The target is a HicA family addiction module toxin from the Terrabacteria group.

Target sequence: MGDAGGFPSMKATKLRGILKKELGYKVVPKRGKGSHTVYESEEYGRLVWGFHNKRNLAPREVRNVLVRQVGLTIEQAKEVLNVD

Starting minibinder sequence: SSEAELRAEVARLLALHRRDPEAFFAELIRVARELGEGQRETFFDYLFKELIPDDPALVRQAADIYVDLERENQ

Here is the predicted structure of the unmutated complex.
């Protein structure tokens, strides 16, 4: 099926919404200047978000966030993305 | 300049990681503790920018250090 292991592309804002709504991520308040934001989930730990809102994320970028940073298995990540 | 010095520190740490990952973490913690609040923010922004495309798992570990240090000083 999909070449990046069946992961979809999507807008950055959509993936960020999934992180917040499905995985419980909240922003860690930024104190200084910078283009990156740290998110934190009690269940899944921390990740660093560096995508501009207008980005359309490639399948590999979506996979890297969910699998490499969040720590989900590939199957768990695909399950989260297929909610509904 | 402060920004040039911070970028040089990031470059030095990334070179260290390539040859000694354990020493990288020890040195990262030590450097980050010496920085002022605003400089620490900028330092980690530069570090994350370098790591995100190539080593997302290391990004997560660096973020843990960053948050722990920020909360330690609350």
């Amino acid at each position: 099926m999909g070449d990046a292991g069946g992961f979809p592309s999507m807008k950055a804002t959509k993936l960020r919404g999934i992180l917040k709504k499905e995985l419980g991520y909240k922003v860690v308040p930024k104190r200084g200047k910078g283009s990156h934001t740290v998110y934190e989930s009690e269940e899944y730990g921390r990740l660093v978000w560096g995508f501009h809102n207008k980005r359309n994320l490639a399948p590999r970028e979506v996979r890297n966030v969910l699998v490499r940073q969040v720590g989900l298995t590939i199957e768990q990540a695909k399950e989260v993305l297929n909610v509904d | 300049s402060s920004e040039a010095e911070l970028r040089a520190e990031v470059a030095r740490l990334l070179a260290l990681h390539r040859r000694d990952p354990e020493a990288f973490f020890a040195e990262l913690i030590r450097v980050a503790r010496e920085l002022g609040e605003g400089q620490r923010e900028t330092f980690f922004d530069y570090l994350f920018k370098e790591l995100i495309p190539d080593d997302p798992a290391l990004v997560r570990q660096a973020a843990d250090i960053y948050v722990d240090l920020e909360r330690e000083n609350q």

All structures and binding outcomes here are computational predictions, and none has been measured.

## Variant 1: F48M+R71L

The F48M+R71L variant's predicted affinity for the target falls far below that of the starting design. At the start, binder F48 on helix 3 rests against target H36 and V48, while binder R71 on helix 4 forms a salt bridge with target E40, close to the like-charged target R46. With the aromatic ring and the charge both gone, the binder has no reliable placement, and neither swap can be blamed alone. The starting design remains the running best.

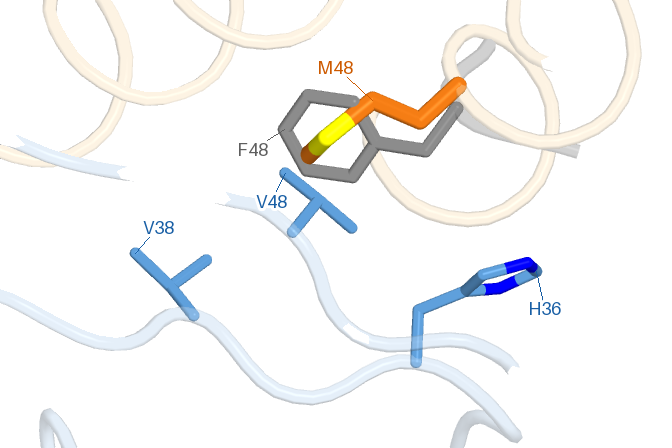
F48M laid onto the earlier design's pose, with the old side chain in gray, the new one in orange, and target H36, V38 and V48 in blue. The close-ups each come from a single predicted structure, whose polar contacts are dashed; the discussion ignores those that don't recur across predictions.

## Variant 2: A57Q

In our computational screen, A57Q is predicted to leave binding about the same. Binder A57, on helix 4, only grazes target R68, and the longer glutamine finds no lasting partner. The position appears peripheral to the interface, and the swap is not kept.

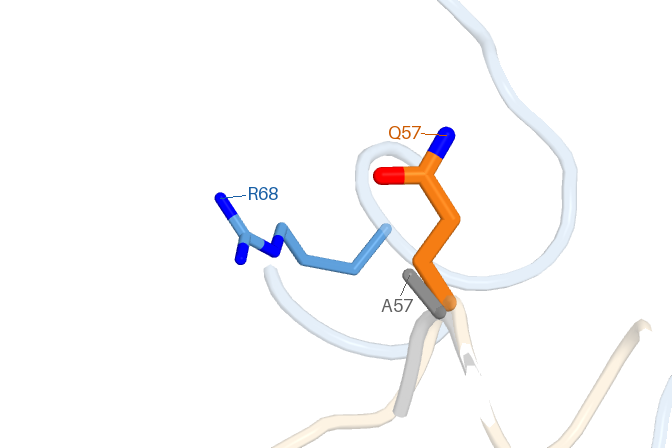
A57Q shown with target R68.

## Variant 3: V59A

Adding V59A to the binder should make binding much tighter. Binder V59, on helix 4, sits against target V48, which the smaller alanine hardly reaches. Contacts appear elsewhere on that helix, however: binder R60 now leans on target Q69, and binder V67 on target V38. Trimming the branched side chain may let the helix settle more closely, trading a local contact for a better overall fit. V59A becomes the running best.

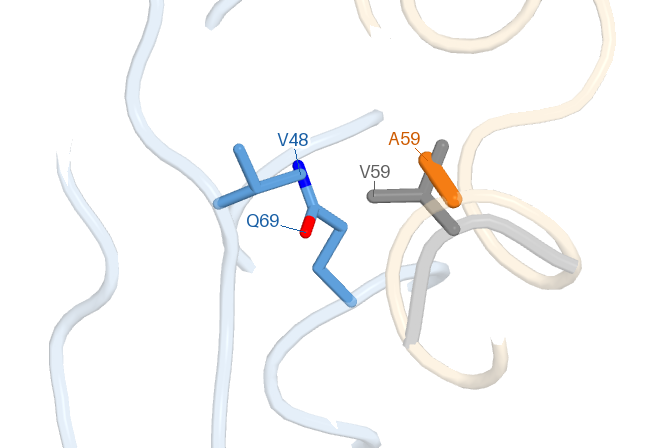
V59A shown with target V48 and Q69.

## Variant 4: R60K+D68L

R60K+D68L is expected to weaken the complex with the target. Both swaps lie on helix 4. Lysine preserves the hydrogen bonds from binder R60 to the backbone of target Y44 and Q69, and also lies against target R46. Leucine, being uncharged, gives up the salt bridge from binder D68 to target R46. Meanwhile, target V38 gains contact with binder F48 and loses it with binder V67. The missing salt bridge is a plausible cause, though the swaps are not separated. Neither is kept.

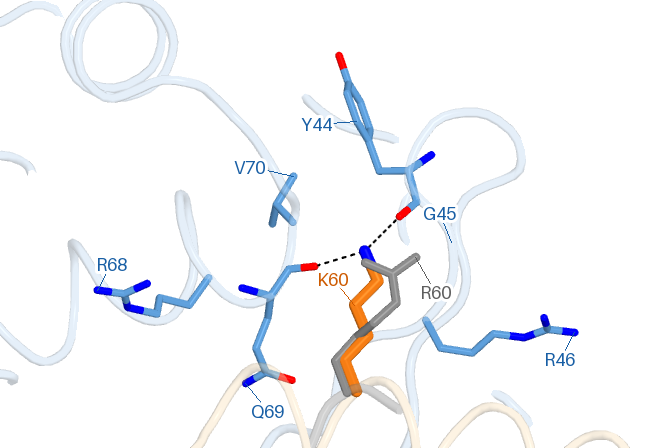
R60K shown with target residues including Y44, R46 and Q69.

## Variant 5: E41K

The E41K form of the binder is predicted to grip the target less tightly. Binder E41, on helix 3, lies against target G32. Lysine touches more of that target loop, reaching K30 and K33 as well, and binder P56 gains contact with target Q69. But the swap puts a positive charge beside target K30, and repulsion probably outweighs the added packing. E41 stays.

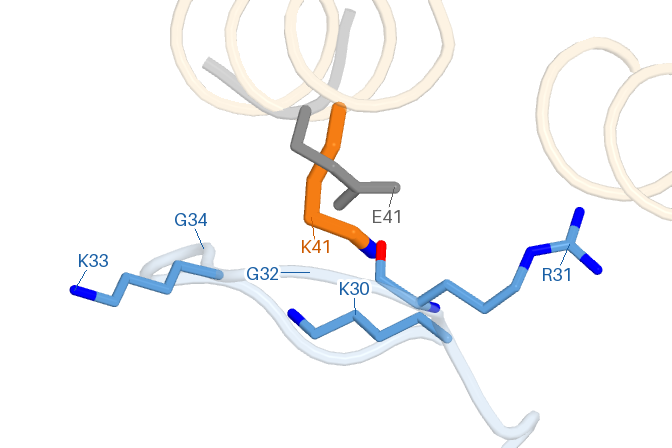
E41K shown with target residues K30 through G34.

## Variant 6: P56R

The binder with P56R is a far weaker predicted hit than the running best. Binder P56, at the start of helix 4, nestles against N64 and R68 on a target helix. The arginine variant cannot be placed with confidence, so its contacts are unknown. A long, positive side chain may suit a snug spot beside target R68 poorly. Proline stays.

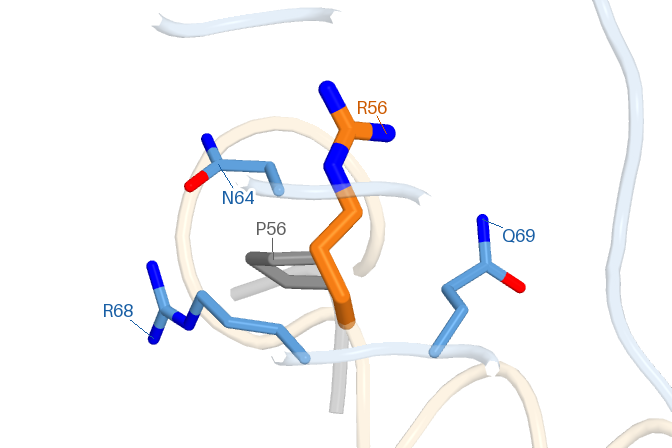
P56R shown with target N64, R68 and Q69.

## Variant 7: V67S

The V67S variant's computed affinity for the target drops sharply. In the running best, binder V67 on helix 4 fits against target V28, V38 and R46. Serine is smaller and polar, and no dependable bound arrangement emerges. The likely cost is the loss of nonpolar cover for the target valines and the hydrocarbon stem of the arginine. The swap is dropped.

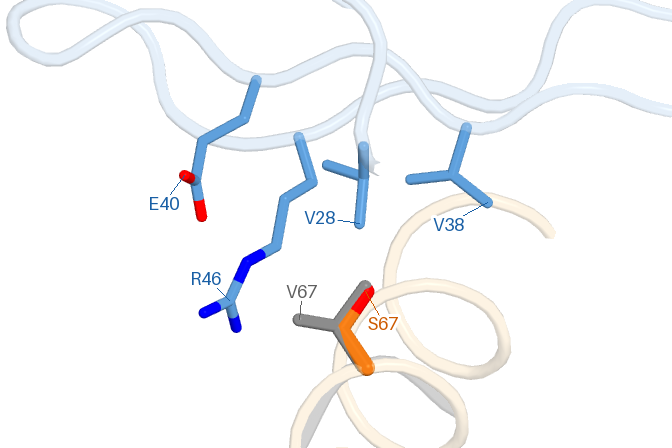
V67S laid onto the earlier design's pose, with target V28, V38, E40 and R46.

## Variant 8: F48S

In our computational screen, F48S is predicted to weaken binding greatly. Serine removes the ring that binder F48 sets against target H36 and V48, and the binder's position becomes uncertain. Because this swap comes alone, it shows that the prediction is sensitive to position 48 itself, presumably because a small hydroxyl group cannot replace a broad nonpolar surface. F48 stays.

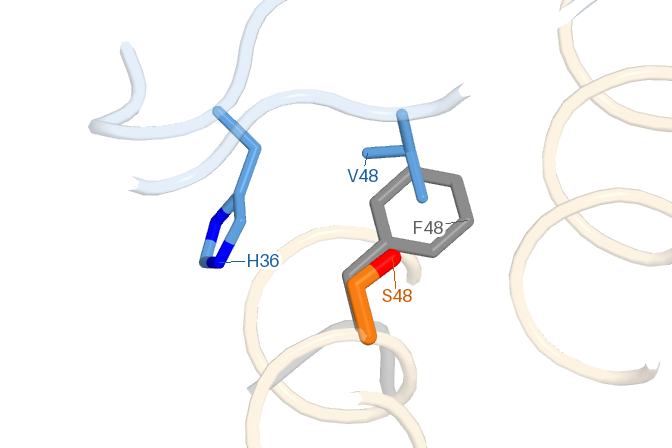
F48S laid onto the earlier design's pose, with target H36 and V48.

## Variant 9: V67Q

Adding V67Q to the binder should make binding much weaker. Glutamine has more bulk than serine to offer target V28, V38 and R46, yet it too yields no trustworthy complex. Short and long polar residues both fare badly, which suggests that this patch prefers valine's compact, nonpolar shape. V67 stays.

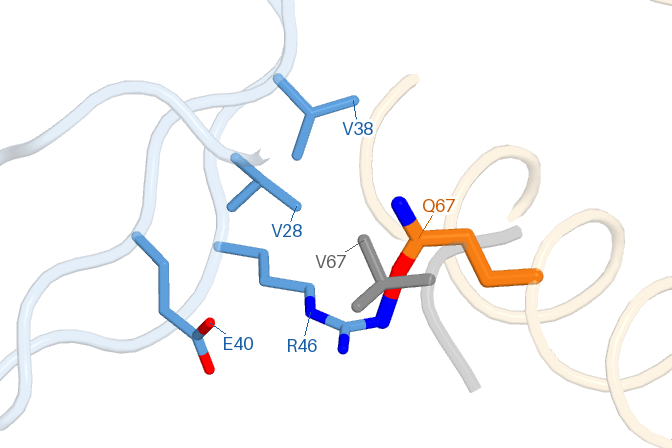
V67Q shown with target V28, V38, E40 and R46.

## Variant 10: E37D+A59F

E37D+A59F is expected to weaken the complex severely. Binder E37, on helix 3, lies along target R31 and forms a salt bridge with it, while binder A59 just brushes target V48. The variant's contacts cannot be read reliably. Aspartate may be too short for the bridge, and phenylalanine may crowd a position where shrinking the side chain helps. Either or both could be responsible, and neither is kept.

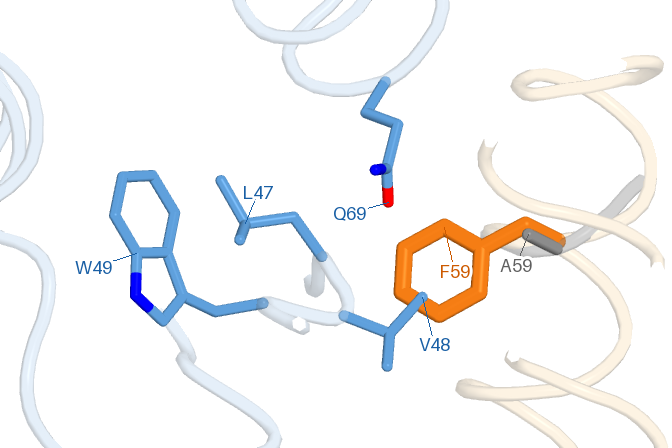
A59F laid onto the earlier design's pose, with target L47, V48, W49 and Q69.

## Variant 11: F48L

The F48L form of the binder is modelled as gripping the target far less tightly. Leucine keeps binder position 48 hydrophobic, but the complex is again poorly defined. Nonpolar character alone therefore seems insufficient: target H36 and V48 may need the reach and flat face of phenylalanine. The running best is unchanged.

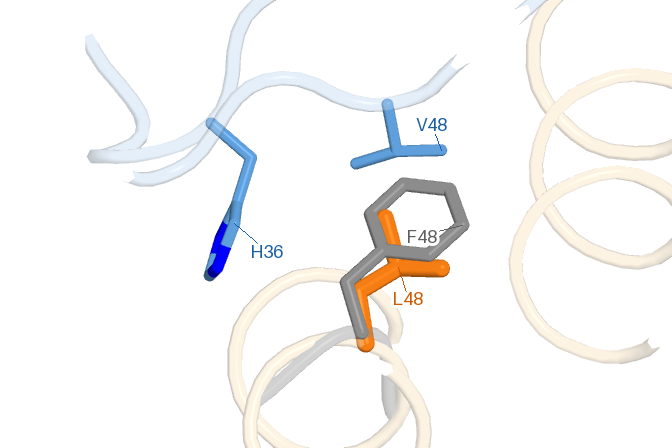
F48L shown with target H36 and V48.

## Variant 12: F48H

The binder with F48H is a much weaker predicted hit than the running best. Histidine offers a flat ring, though a smaller and more polar one, and no convincing placement results. Read alongside serine and leucine, this suggests that target H36 and V48 favor size, flatness and hydrophobicity together. Binder F48 is retained.

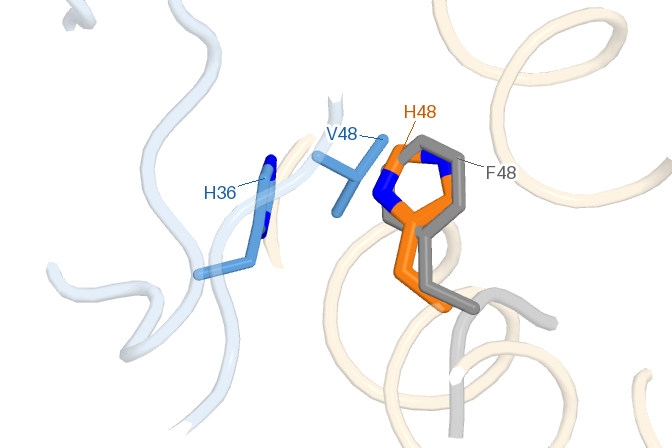
F48H shown with target H36 and V48.

## Variant 13: Y66F

The Y66F variant's predicted affinity for the target is roughly maintained. Binder Y66, on helix 4, rests on target V38, and without the hydroxyl the ring only skims it. Elsewhere, binder E41 gains packing against target R31 and hydrogen bonds to the backbone of target R31 and G32. These shifts may offset one another. The hydroxyl looks dispensable, but the swap is not carried forward.

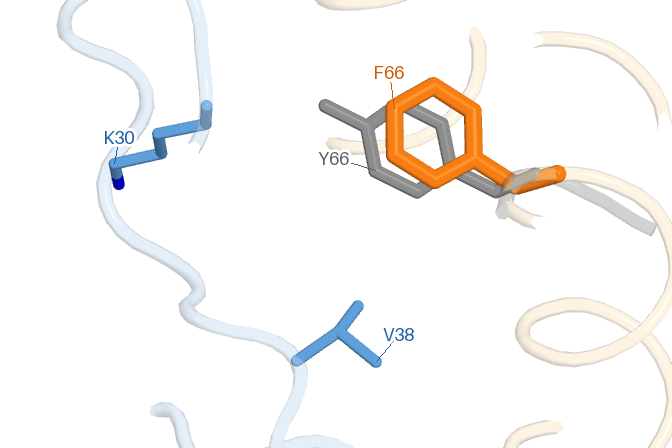
Y66F shown with target K30 and V38.

## Variant 14: R60T

In our computational screen, R60T is predicted to weaken binding. Binder R60 hydrogen-bonds to the backbone of target Y44 and Q69. Threonine touches target R46, L47 and Q69, and binder P56 also picks up target Q69, but those hydrogen bonds disappear. Threonine is probably too short to make them, and the added packing does not seem to compensate. R60 stays.

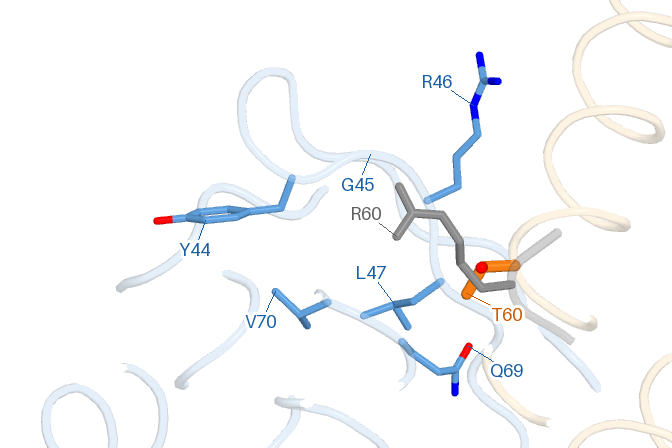
R60T shown with target residues including Y44, R46, L47 and Q69.

## Variant 15: K49E+I52L

Adding K49E+I52L to the binder should make binding tighter. The contacts of these helix 3 positions hardly explain why: binder residue 49 still grazes target H36, and binder residue 52 still sits against target V48. Elsewhere, binder E41 gains a hydrogen bond to the backbone of target G32, binder F48 reaches target V38 as binder V67 leaves it, and binder P56 meets target Q69.

Glutamate may suit the nearby positively charged target loop, and leucine's different branching may reseat the helix, but neither swap can be credited alone. Both join V59A in the running best.

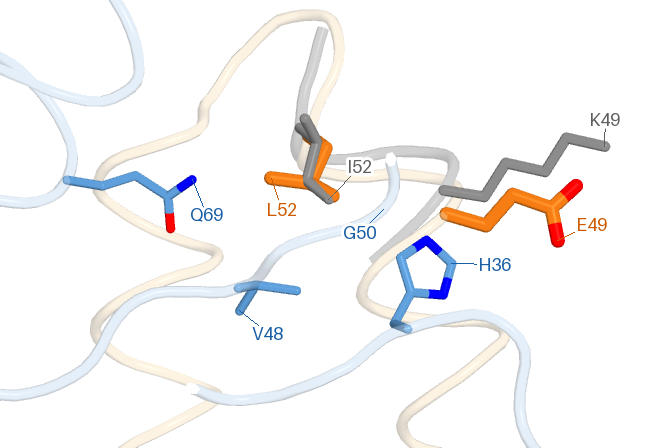
K49E+I52L shown with target H36, V48, G50 and Q69.

## Variant 16: Y66L

Y66L is expected to leave the strength of the complex about unchanged. In the new running best, binder Y66 makes only glancing contact with target V38, and leucine makes no consistent contact at all. As with Y66F, there seems to be little to lose here. The swap is not kept.

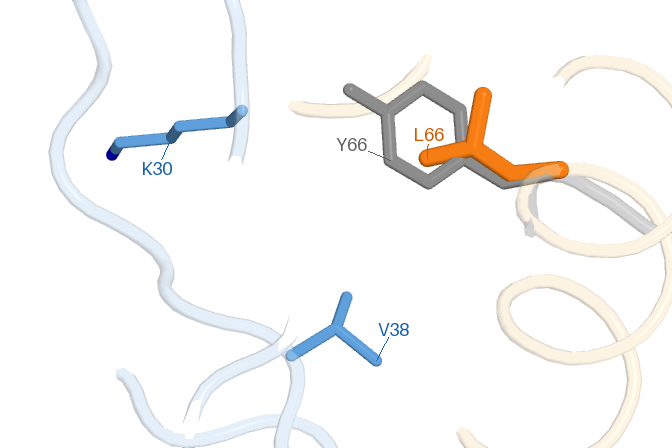
Y66L shown with target K30 and V38.

## Variant 17: V67F+E70Q

The V67F+E70Q form of the binder is predicted to grip the target far less tightly. On helix 4 of the running best, V67 lies against target R46 and E70 forms a salt bridge with target R31. The variant has no well-defined bound position. Phenylalanine may overfill the valine's space, and neutral glutamine cannot preserve the charge pair, but their effects cannot be told apart. Both swaps are dropped.

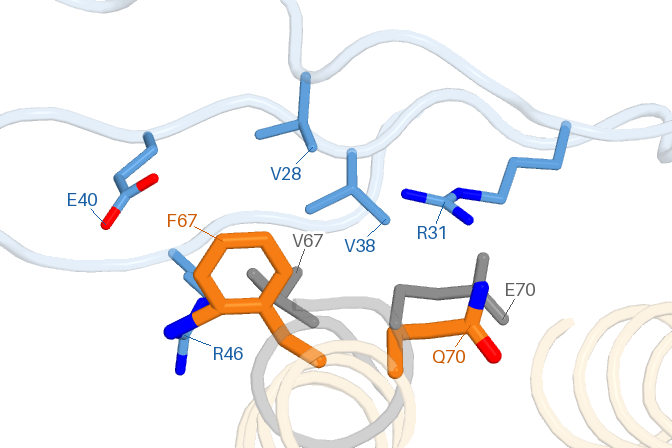
V67F+E70Q shown with target V28, R31, V38, E40 and R46.

## What the predictions favor

The best design overall carries K49E+I52L+V59A. Its interface is confidently modelled, and it is predicted to bind far better than the starting design.

Final sequence: SSEAELRAEVARLLALHRRDPEAFFAELIRVARELGEGQRETFFDYLFEELLPDDPALARQAADIYVDLERENQ

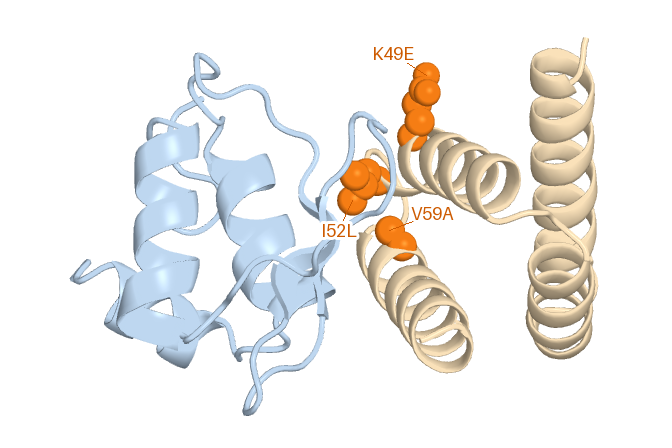
The whole final complex, with the target in pale blue, the binder in pale orange and the side chains that differ from the start as orange spheres.

The predictions favor closely fitted nonpolar side chains at the center of the interface. Binder position 48 prefers phenylalanine against target H36, V38 and V48, with leucine at binder position 52 alongside. Compact residues suit helix 4: proline at 56, alanine at 59 and valine at 67. Binder positions 57 and 66 tolerate the swaps tried.

Around that center, the predictions favor mostly acidic residues facing the target's arginines. Binder E37 and E70 pair with target R31, binder D64 and D68 with target R46, and binder D55 with target R68, while binder R71 pairs with target E40. Binder D45, never varied, hydrogen-bonds to target S35 and H36. Binder position 60 appears to need a long hydrogen-bond donor such as arginine, which reaches the backbone of target Y44, R46 and Q69.

On the binder, the predictions argue against positive charge at 41 or 56, polar residues at 67, a short side chain at 60 and every replacement tried for F48. They also favor keeping bulk away from position 59, where removing it brings the largest predicted gain.